# Designing a nanobody against a Roseisolibacter TonB domain

How does a binder cover a surface that is partly oily and partly charged? Nonpolar side chains gain from being hidden from water, while charged ones lose their hydration on burial and need a partner in return. This site on the TonB C-terminal domain-containing protein from Roseisolibacter has both, with glutamates and arginine lying near leucine, isoleucine, alanine and proline.

Target sequence: MPALRAALRDTVATRRVHVAGEVARTAILADRARAVVSRVDGEVRAHVVVSARGRVEPGLVEILPGSDAELAERLLAVLPQWRFRPAERRGGTRVRQLVLVTVRSRDRHTSVDLQPAPRPEP

Starting nanobody: QVQLVESGGGSVQAGGSLRLSCAASGTTSSIKLMGWFRQAPGKEREGVAALRRLSGRTYYADSVKGRFTVSLDNAKNTVYLQMNSLKPEDTALYYCAATEYQTLLILEPEYYNYWGQGTQVTVSA

This is the structural model for those sequences.
Amino acid sequence: MPALRAALRDTVATRRVHVAGEVARTAILADRARAVVSRVDGEVRAHVVVSARGRVEPGLVEILPGSDAELAERLLAVLPQWRFRPAERRGGTRVRQLVLVTVRSRDRHTSVDLQPAPRPEP
Amino acid sequence: QVQLVESGGGSVQAGGSLRLSCAASGTTSSIKLMGWFRQAPGKEREGVAALRRLSGRTYYADSVKGRFTVSLDNAKNTVYLQMNSLKPEDTALYYCAATEYQTLLILEPEYYNYWGQGTQVTVSA
């Protein structure tokens, strides 16, 4: 969706959202009120903005190409309920951060990995 | 390339019911969300009801919750909007929409990239 990717790019470009290399401490998933559940093996990758209050910003979520569509829908169903310790700049100021969320499902077990994401490309 | 064709609009008295249909054709396997939007004269287009194609999970605007039901027939690539207990305020041009994009803002029209031409619903007092 060009409009969503453009909005994400514009938000990151105005430096209101921190990317890889711009935080002293990345956001940490503190509470995933619901697990991502899947009966099929697969992977979903998503760019997500975690707010300074530790919430997913719903207008700033992009499922990346190559993601499993069923797992993507399950991730999107639970993302609004997740709680994070937000990213911090040096000095402890909490900031908005672009995060790469990777969910892998294998043998009915799911794992979640979070990494700082690079600046979105056009 | 996805084409959407709505049908089922018309005039009805308050309290009545209508069922809208939207047939999707083309490369529909890429569609992630389908839904219904409406626009009354002088107002902005607003989301009414939508669903996620794979799971079937549904979402509704507060103004229609309990009165409208969105559903999908995957075999026919057709999404329906059952509208019950219609009110004059429901009068609008109703659009079917679809998107290849997964979003949490499911009732926001800016995230939909395929649109039908619209079907008029008129509810008289």

Every structure and effect described here comes from computation rather than measurement. Numbering runs sequentially along each chain, without an antibody numbering scheme. The nanobody initially meets the target through its CDR2 and CDR3 loops. All replacements are in the nanobody, and each candidate is compared with the working design, the best so far.

## p.Tyr101Arg + p.Gln102Leu

Is p.Tyr101Arg + p.Gln102Leu harmful or helpful? Neither, apparently: predicted binding holds about level. In CDR3, Arg101 gives up the tyrosine's contact with target Met1. Leu102 keeps the glutamine's contacts with target Ile63 and Leu76 and adds Glu73, while binder Leu54 loses its backbone hydrogen bond to that glutamate. Gains and losses may cancel, and we keep the starting design.

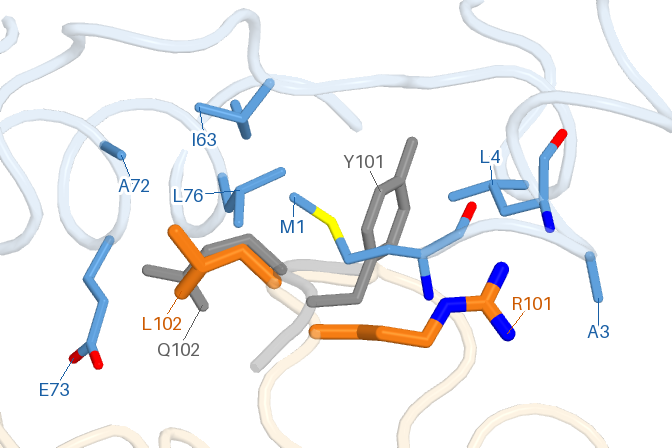
Here p.Tyr101Arg + p.Gln102Leu is shown with target Met1, Ile63, Glu73 and Leu76 in blue, old side chains in gray and new ones in orange. In every panel, a dashed line is a polar contact in that particular model; a bond that most other predictions lack is treated as absent in the text.

## p.Lys32Gly + p.Asn113Arg

How does p.Lys32Gly + p.Asn113Arg look for binding? Very poor; predicted binding deteriorates sharply, with no reliable pose. Lys32 in CDR1 only grazes target Ala69 and Glu73, as Asn113 in CDR3 does Met1. Such light contacts do not explain the loss. Glycine might loosen CDR1, but either replacement could be responsible.

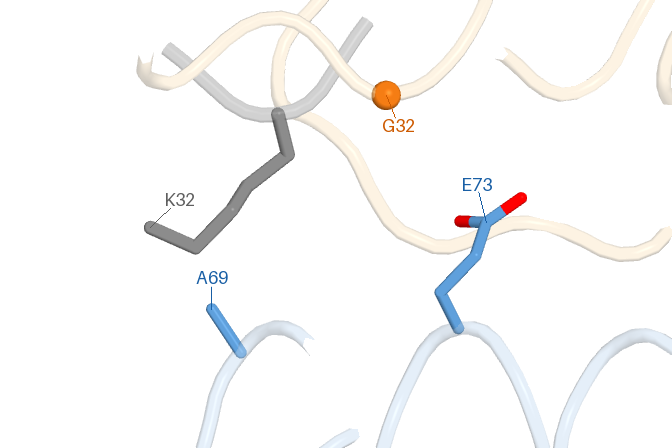
The p.Lys32Gly replacement is shown near target Ala69 and Glu73.

## p.Leu54Arg

Is this binder improved by p.Leu54Arg? It appears not; predicted binding becomes far worse, and placement is uncertain. Leu54 in CDR2 rests against Ala69 and Glu73 on a target helix and hydrogen-bonds to Glu73 through its backbone. Arginine might seem a natural partner for glutamate, but leucine's compact nonpolar shape probably matters more here.

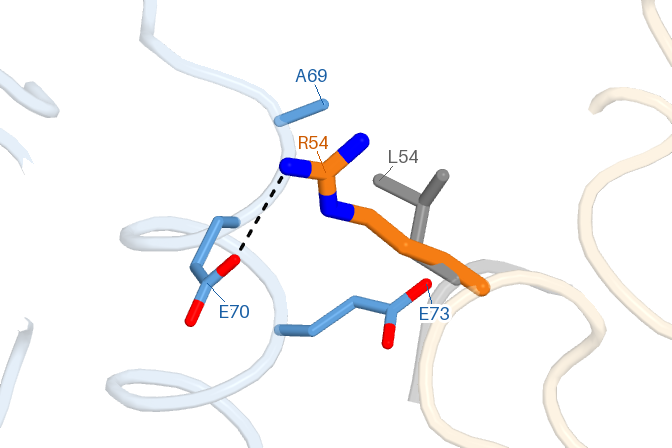
The p.Leu54Arg replacement is shown beside target Ala69, Glu70 and Glu73.

## p.Ser55Lys + p.Tyr111Val

Does p.Ser55Lys + p.Tyr111Val make the binder stick better? No, predicted binding stays roughly where it was. In CDR2, Lys55 trades serine's side-chain hydrogen bond to target Glu73 for a salt bridge with Glu70, keeping the backbone bond to Glu73. It also approaches the positive target Arg74, which may offset the attraction. Val111 in CDR3 loses the tyrosine's contact with target Leu4, while binder Arg57 gains one with Ala77.

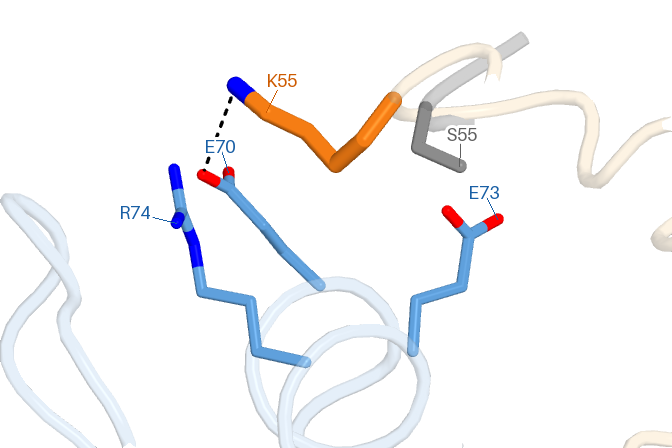
The p.Ser55Lys replacement is shown with target Glu70, Glu73 and Arg74.

## p.Tyr111Ile

Is p.Tyr111Ile harmful or helpful? Neither, apparently, with little change in predicted binding. Again position 111 lets go of target Leu4 and binder Arg57 settles against target Ala77. With both valine and isoleucine tolerated, the aromatic ring seems to contribute little.

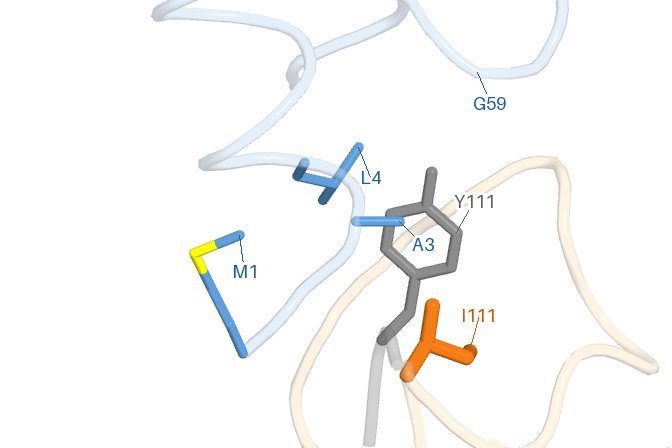
The p.Tyr111Ile replacement is shown near target Met1, Leu4 and Gly59.

## p.Arg52Lys + p.Ser55Thr

How does p.Arg52Lys + p.Ser55Thr look for binding? Very poor; predicted binding falls steeply and no dependable pose emerges. In the working design, Arg52 of CDR2 lies against target Glu73 and Leu76, while Ser55 hydrogen-bonds to Glu73. Lysine keeps the charge but lacks arginine's flat guanidinium group, and threonine adds a branch beside the backbone. Either could disturb the fit.

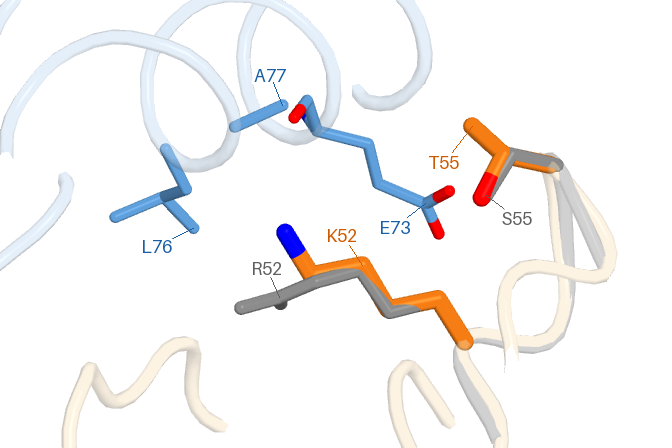
The p.Arg52Lys + p.Ser55Thr candidate is laid onto the earlier design's pose, with target Glu73, Leu76 and Ala77.

## p.Tyr101Arg + p.Gln102Arg

Is this binder improved by p.Tyr101Arg + p.Gln102Arg? It appears not; predicted binding worsens greatly, leaving no trustworthy pose. Arg101 was tolerated alongside Leu102, so the comparison points to Arg102. Glutamine there touches target Ile63 and Leu76, and forcing a charge against those nonpolar side chains is probably costly.

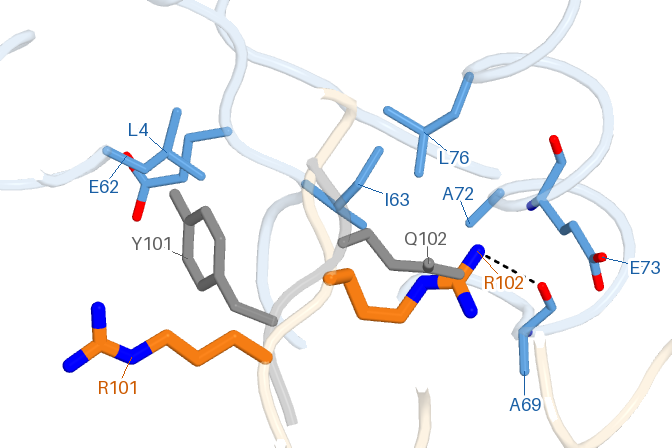
The p.Tyr101Arg + p.Gln102Arg pair is shown with target Leu4, Ile63, Glu73 and Leu76.

## p.Arg57Ile

Does p.Arg57Ile make the binder stick better? Yes, predicted binding improves greatly. Both old and new side chains at this CDR2 position only brush target Glu73 and Ala77, although binder Ser55 now also nestles against Glu73. The contacts hardly explain so large a gain; perhaps removing a long, charged side chain lets the loop settle. This becomes the working design.

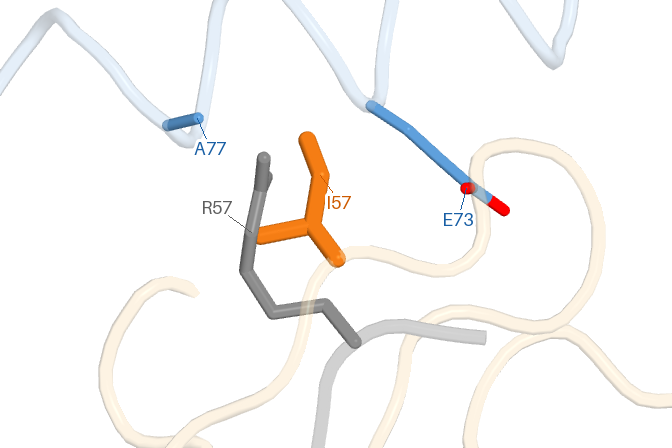
The p.Arg57Ile replacement is shown near target Glu73 and Ala77.

## p.Lys32Arg + p.Gln102Phe

Is p.Lys32Arg + p.Gln102Phe harmful or helpful? Helpful, apparently: predicted binding improves. In the working design, Gln102 leans only on target Leu76, whereas phenylalanine spreads across Ile63, Ala69, Ala72 and Leu76. Arg32 remains peripheral, skimming target Ala69 as well as Glu73, and binder Ser55 gains contact with target Arg74. Covering the nonpolar patch is a plausible cause, though neither replacement is tested alone. Both join Ile57 in the working design.

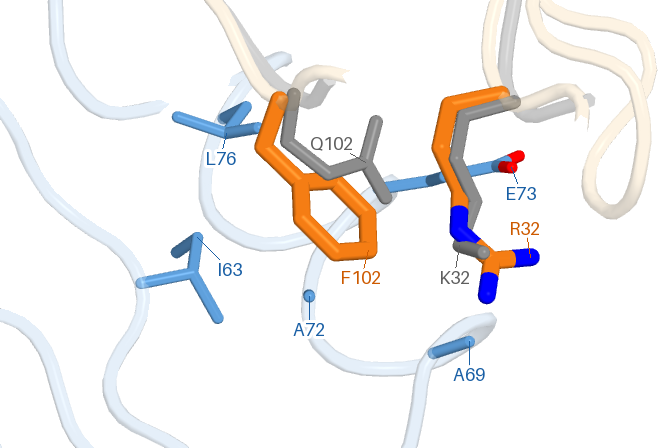
The p.Lys32Arg + p.Gln102Phe pair is shown with target Ile63, Ala69, Ala72, Glu73 and Leu76.

## p.Phe102Trp + p.Glu110Asp

How does p.Phe102Trp + p.Glu110Asp look for binding? Unremarkable, with predicted binding about unchanged. Tryptophan covers the same patch as phenylalanine and also reaches target Glu73. Position 110 in CDR3 makes no lasting target contact with either acid. The larger ring seems to fit without adding much, so Phe102 stays.

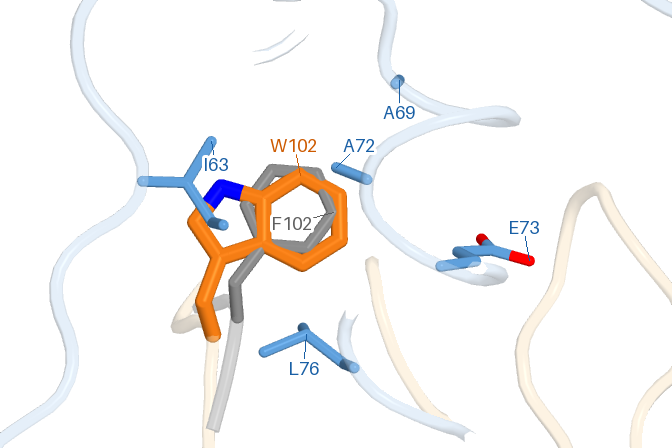
The p.Phe102Trp replacement is shown with target Ile63, Ala69, Ala72, Glu73 and Leu76.

## p.Leu104Ala

Is this binder improved by p.Leu104Ala? It appears not; predicted binding worsens. Leu104 in CDR3 sits among target Pro58, Val61, Leu76 and Pro80, while alanine reaches only Pro58. Shortening the side chain probably leaves this hydrophobic hollow underfilled.

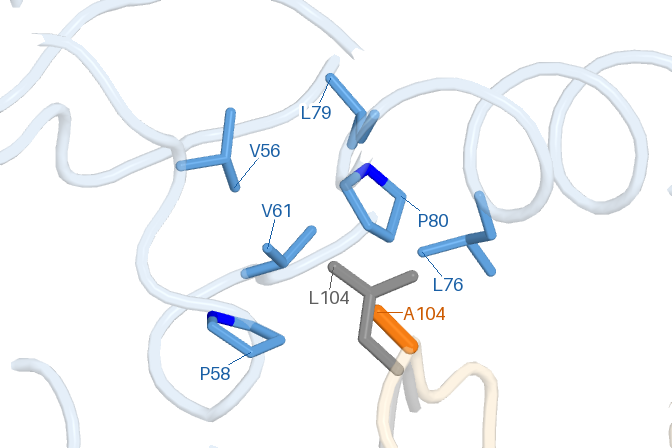
The p.Leu104Ala replacement is shown among target Pro58, Val61, Leu76 and Pro80.

## p.Leu54Thr + p.Phe102Ile

Does p.Leu54Thr + p.Phe102Ile make the binder stick better? No, predicted binding is far worse, and the pose is unresolved. Leu54 now lies along target Ala69, Glu70 and Glu73, and Phe102 covers the adjoining nonpolar patch. Both replacements are smaller and branch close to the backbone, so they may cover less surface. We cannot divide the loss between them.

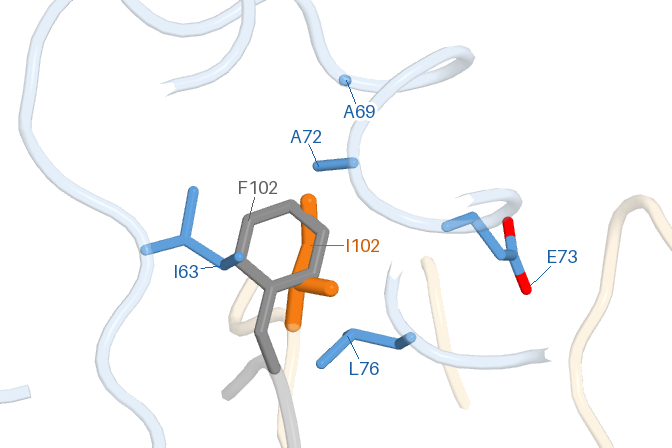
The p.Phe102Ile replacement is shown with target Ile63, Ala69, Ala72 and Leu76.

## p.Leu54Ala + p.Tyr111Gln

Is p.Leu54Ala + p.Tyr111Gln harmful or helpful? Very harmful to predicted binding, apparently. Ala54 still touches target Glu73 but loses Ala69, Glu70 and its backbone hydrogen bond. Binder Arg52 and Ser55 lose their packing and hydrogen bonds, respectively, to Glu73, and new contacts there from binder Arg32 and Phe102 do not compensate. Gln111 only grazes target Met1, where tyrosine rested. Since position 111 has tolerated other changes, Ala54 is the likelier cause.

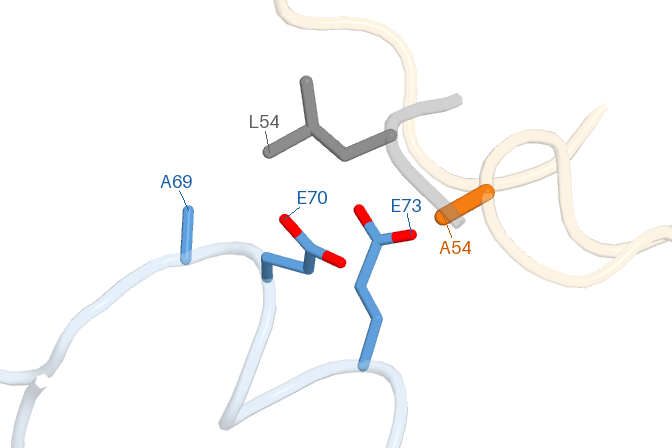
The p.Leu54Ala replacement is shown beside target Ala69, Glu70 and Glu73.

## p.Leu104Phe

How does p.Leu104Phe look for binding? Very poor; predicted binding deteriorates markedly. The ring keeps target Pro58, Val61 and Pro80 and adds Val56, Glu57 and Leu79, but loses Leu76. Binder Ile57 also loses a contact with target Ala77. Taken with the alanine result, this suggests a hollow suited to leucine's size and shape, where touching more residues need not mean fitting better.

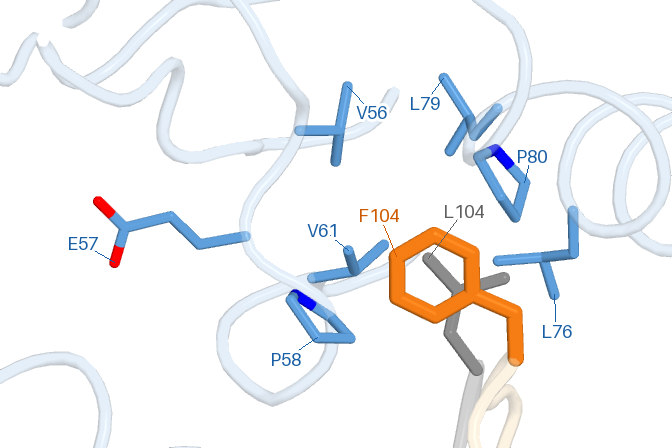
The p.Leu104Phe replacement is shown among target Val56, Pro58, Val61, Leu76, Leu79 and Pro80.

## p.Glu110Asp

Is this binder improved by p.Glu110Asp? It appears not; predicted binding scarcely changes. Neither acid holds a contact with the target, so shortening the side chain plausibly matters little. Binder Ile57 slips off target Ala77 here too, suggesting that this contact alone is not decisive.

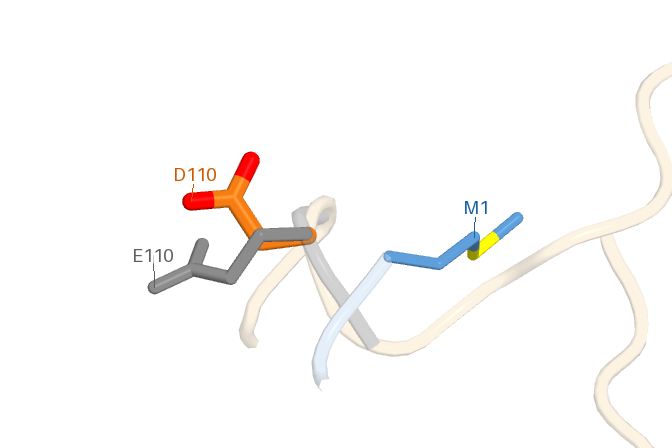
The p.Glu110Asp replacement is shown with target Met1.

## p.Arg52Asn + p.Phe102Trp

Does p.Arg52Asn + p.Phe102Trp make the binder stick better? No, predicted binding drops sharply, without a convincing pose. Trp102 was tolerated earlier, so suspicion falls on Asn52. Short and neutral, it probably cannot span target Glu73 and Leu76 as arginine does. The earlier loss with Lys52 suggests that charge alone may not suffice either.

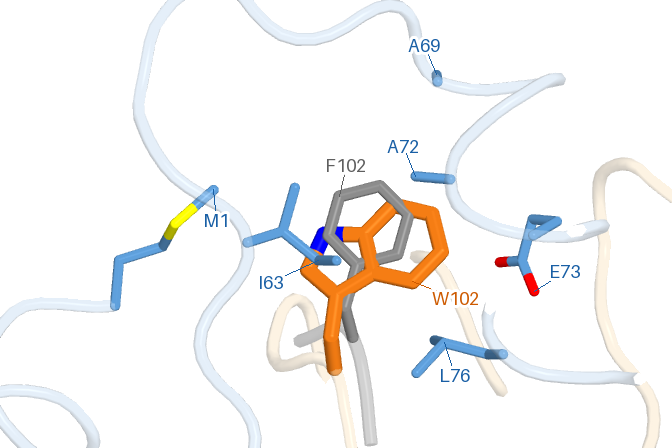
The p.Phe102Trp replacement is shown with target Ile63, Ala69, Ala72, Glu73 and Leu76.

## p.Ser55His + p.Gly56Ser

Is p.Ser55His + p.Gly56Ser harmful or helpful? Strongly harmful to predicted binding, apparently. His55 hydrogen-bonds to target Arg74 but gives up serine's bonds to Glu73, and Ser56 loses glycine's faint contact with that glutamate. Binder Leu54 leaves target Ala69 and Glu70, and binder Arg52 leaves Glu73. Binder Arg32 gains a salt bridge to Glu73 and Phe102 touches it, without making up the loss. Either replacement may have reshaped CDR2.

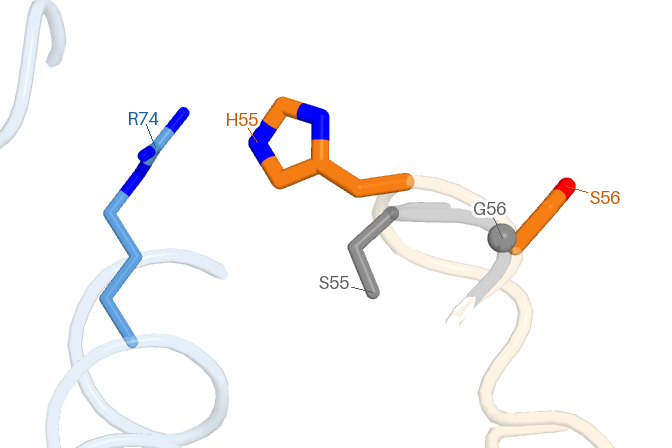
For p.Ser55His + p.Gly56Ser, the old binder is laid onto the new pose, with target Arg74 drawn.

## The design with p.Lys32Arg + p.Arg57Ile + p.Gln102Phe

These replacements give the best design overall. Its predicted binding is far better than the start's, although confidence in the modelled interface is only moderate.

Final nanobody: QVQLVESGGGSVQAGGSLRLSCAASGTTSSIRLMGWFRQAPGKEREGVAALRRLSGITYYADSVKGRFTVSLDNAKNTVYLQMNSLKPEDTALYYCAATEYFTLLILEPEYYNYWGQGTQVTVSA

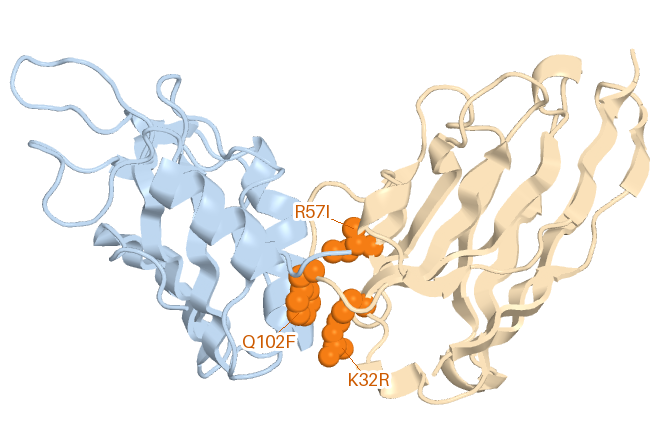
The whole final complex is shown with the target in pale blue, the binder in pale orange and the side chains that differ from the start as orange spheres.

So what does this target want? Along its helix, the predictions favor a CDR2 that keeps Arg52 across target Glu73 and Leu76, Leu54 against Ala69, Glu70 and Glu73, and backbone hydrogen bonds to Glu73, with Ser55 and Gly56 as the safest neighbours. At binder position 57, they favor isoleucine over arginine, the largest gain traced to a single replacement.

In CDR3, they favor an aromatic ring at 102 over target Ile63, Ala69, Ala72 and Leu76, although its gain comes together with Arg32. They favor leucine at 104, between target Pro58, Val61, Leu76 and Pro80. Binder Leu105 covers target Pro58 and Gly59 but is untested, while binder positions 101, 110 and 111 seem more forgiving.

The predictions argue against arginine at binder positions 54 or 102, shrinking Leu54, replacing Arg52, and making Leu104 either much smaller or bulkier. At this site, they favor well-fitted nonpolar side chains around preserved hydrogen bonds to target Glu73.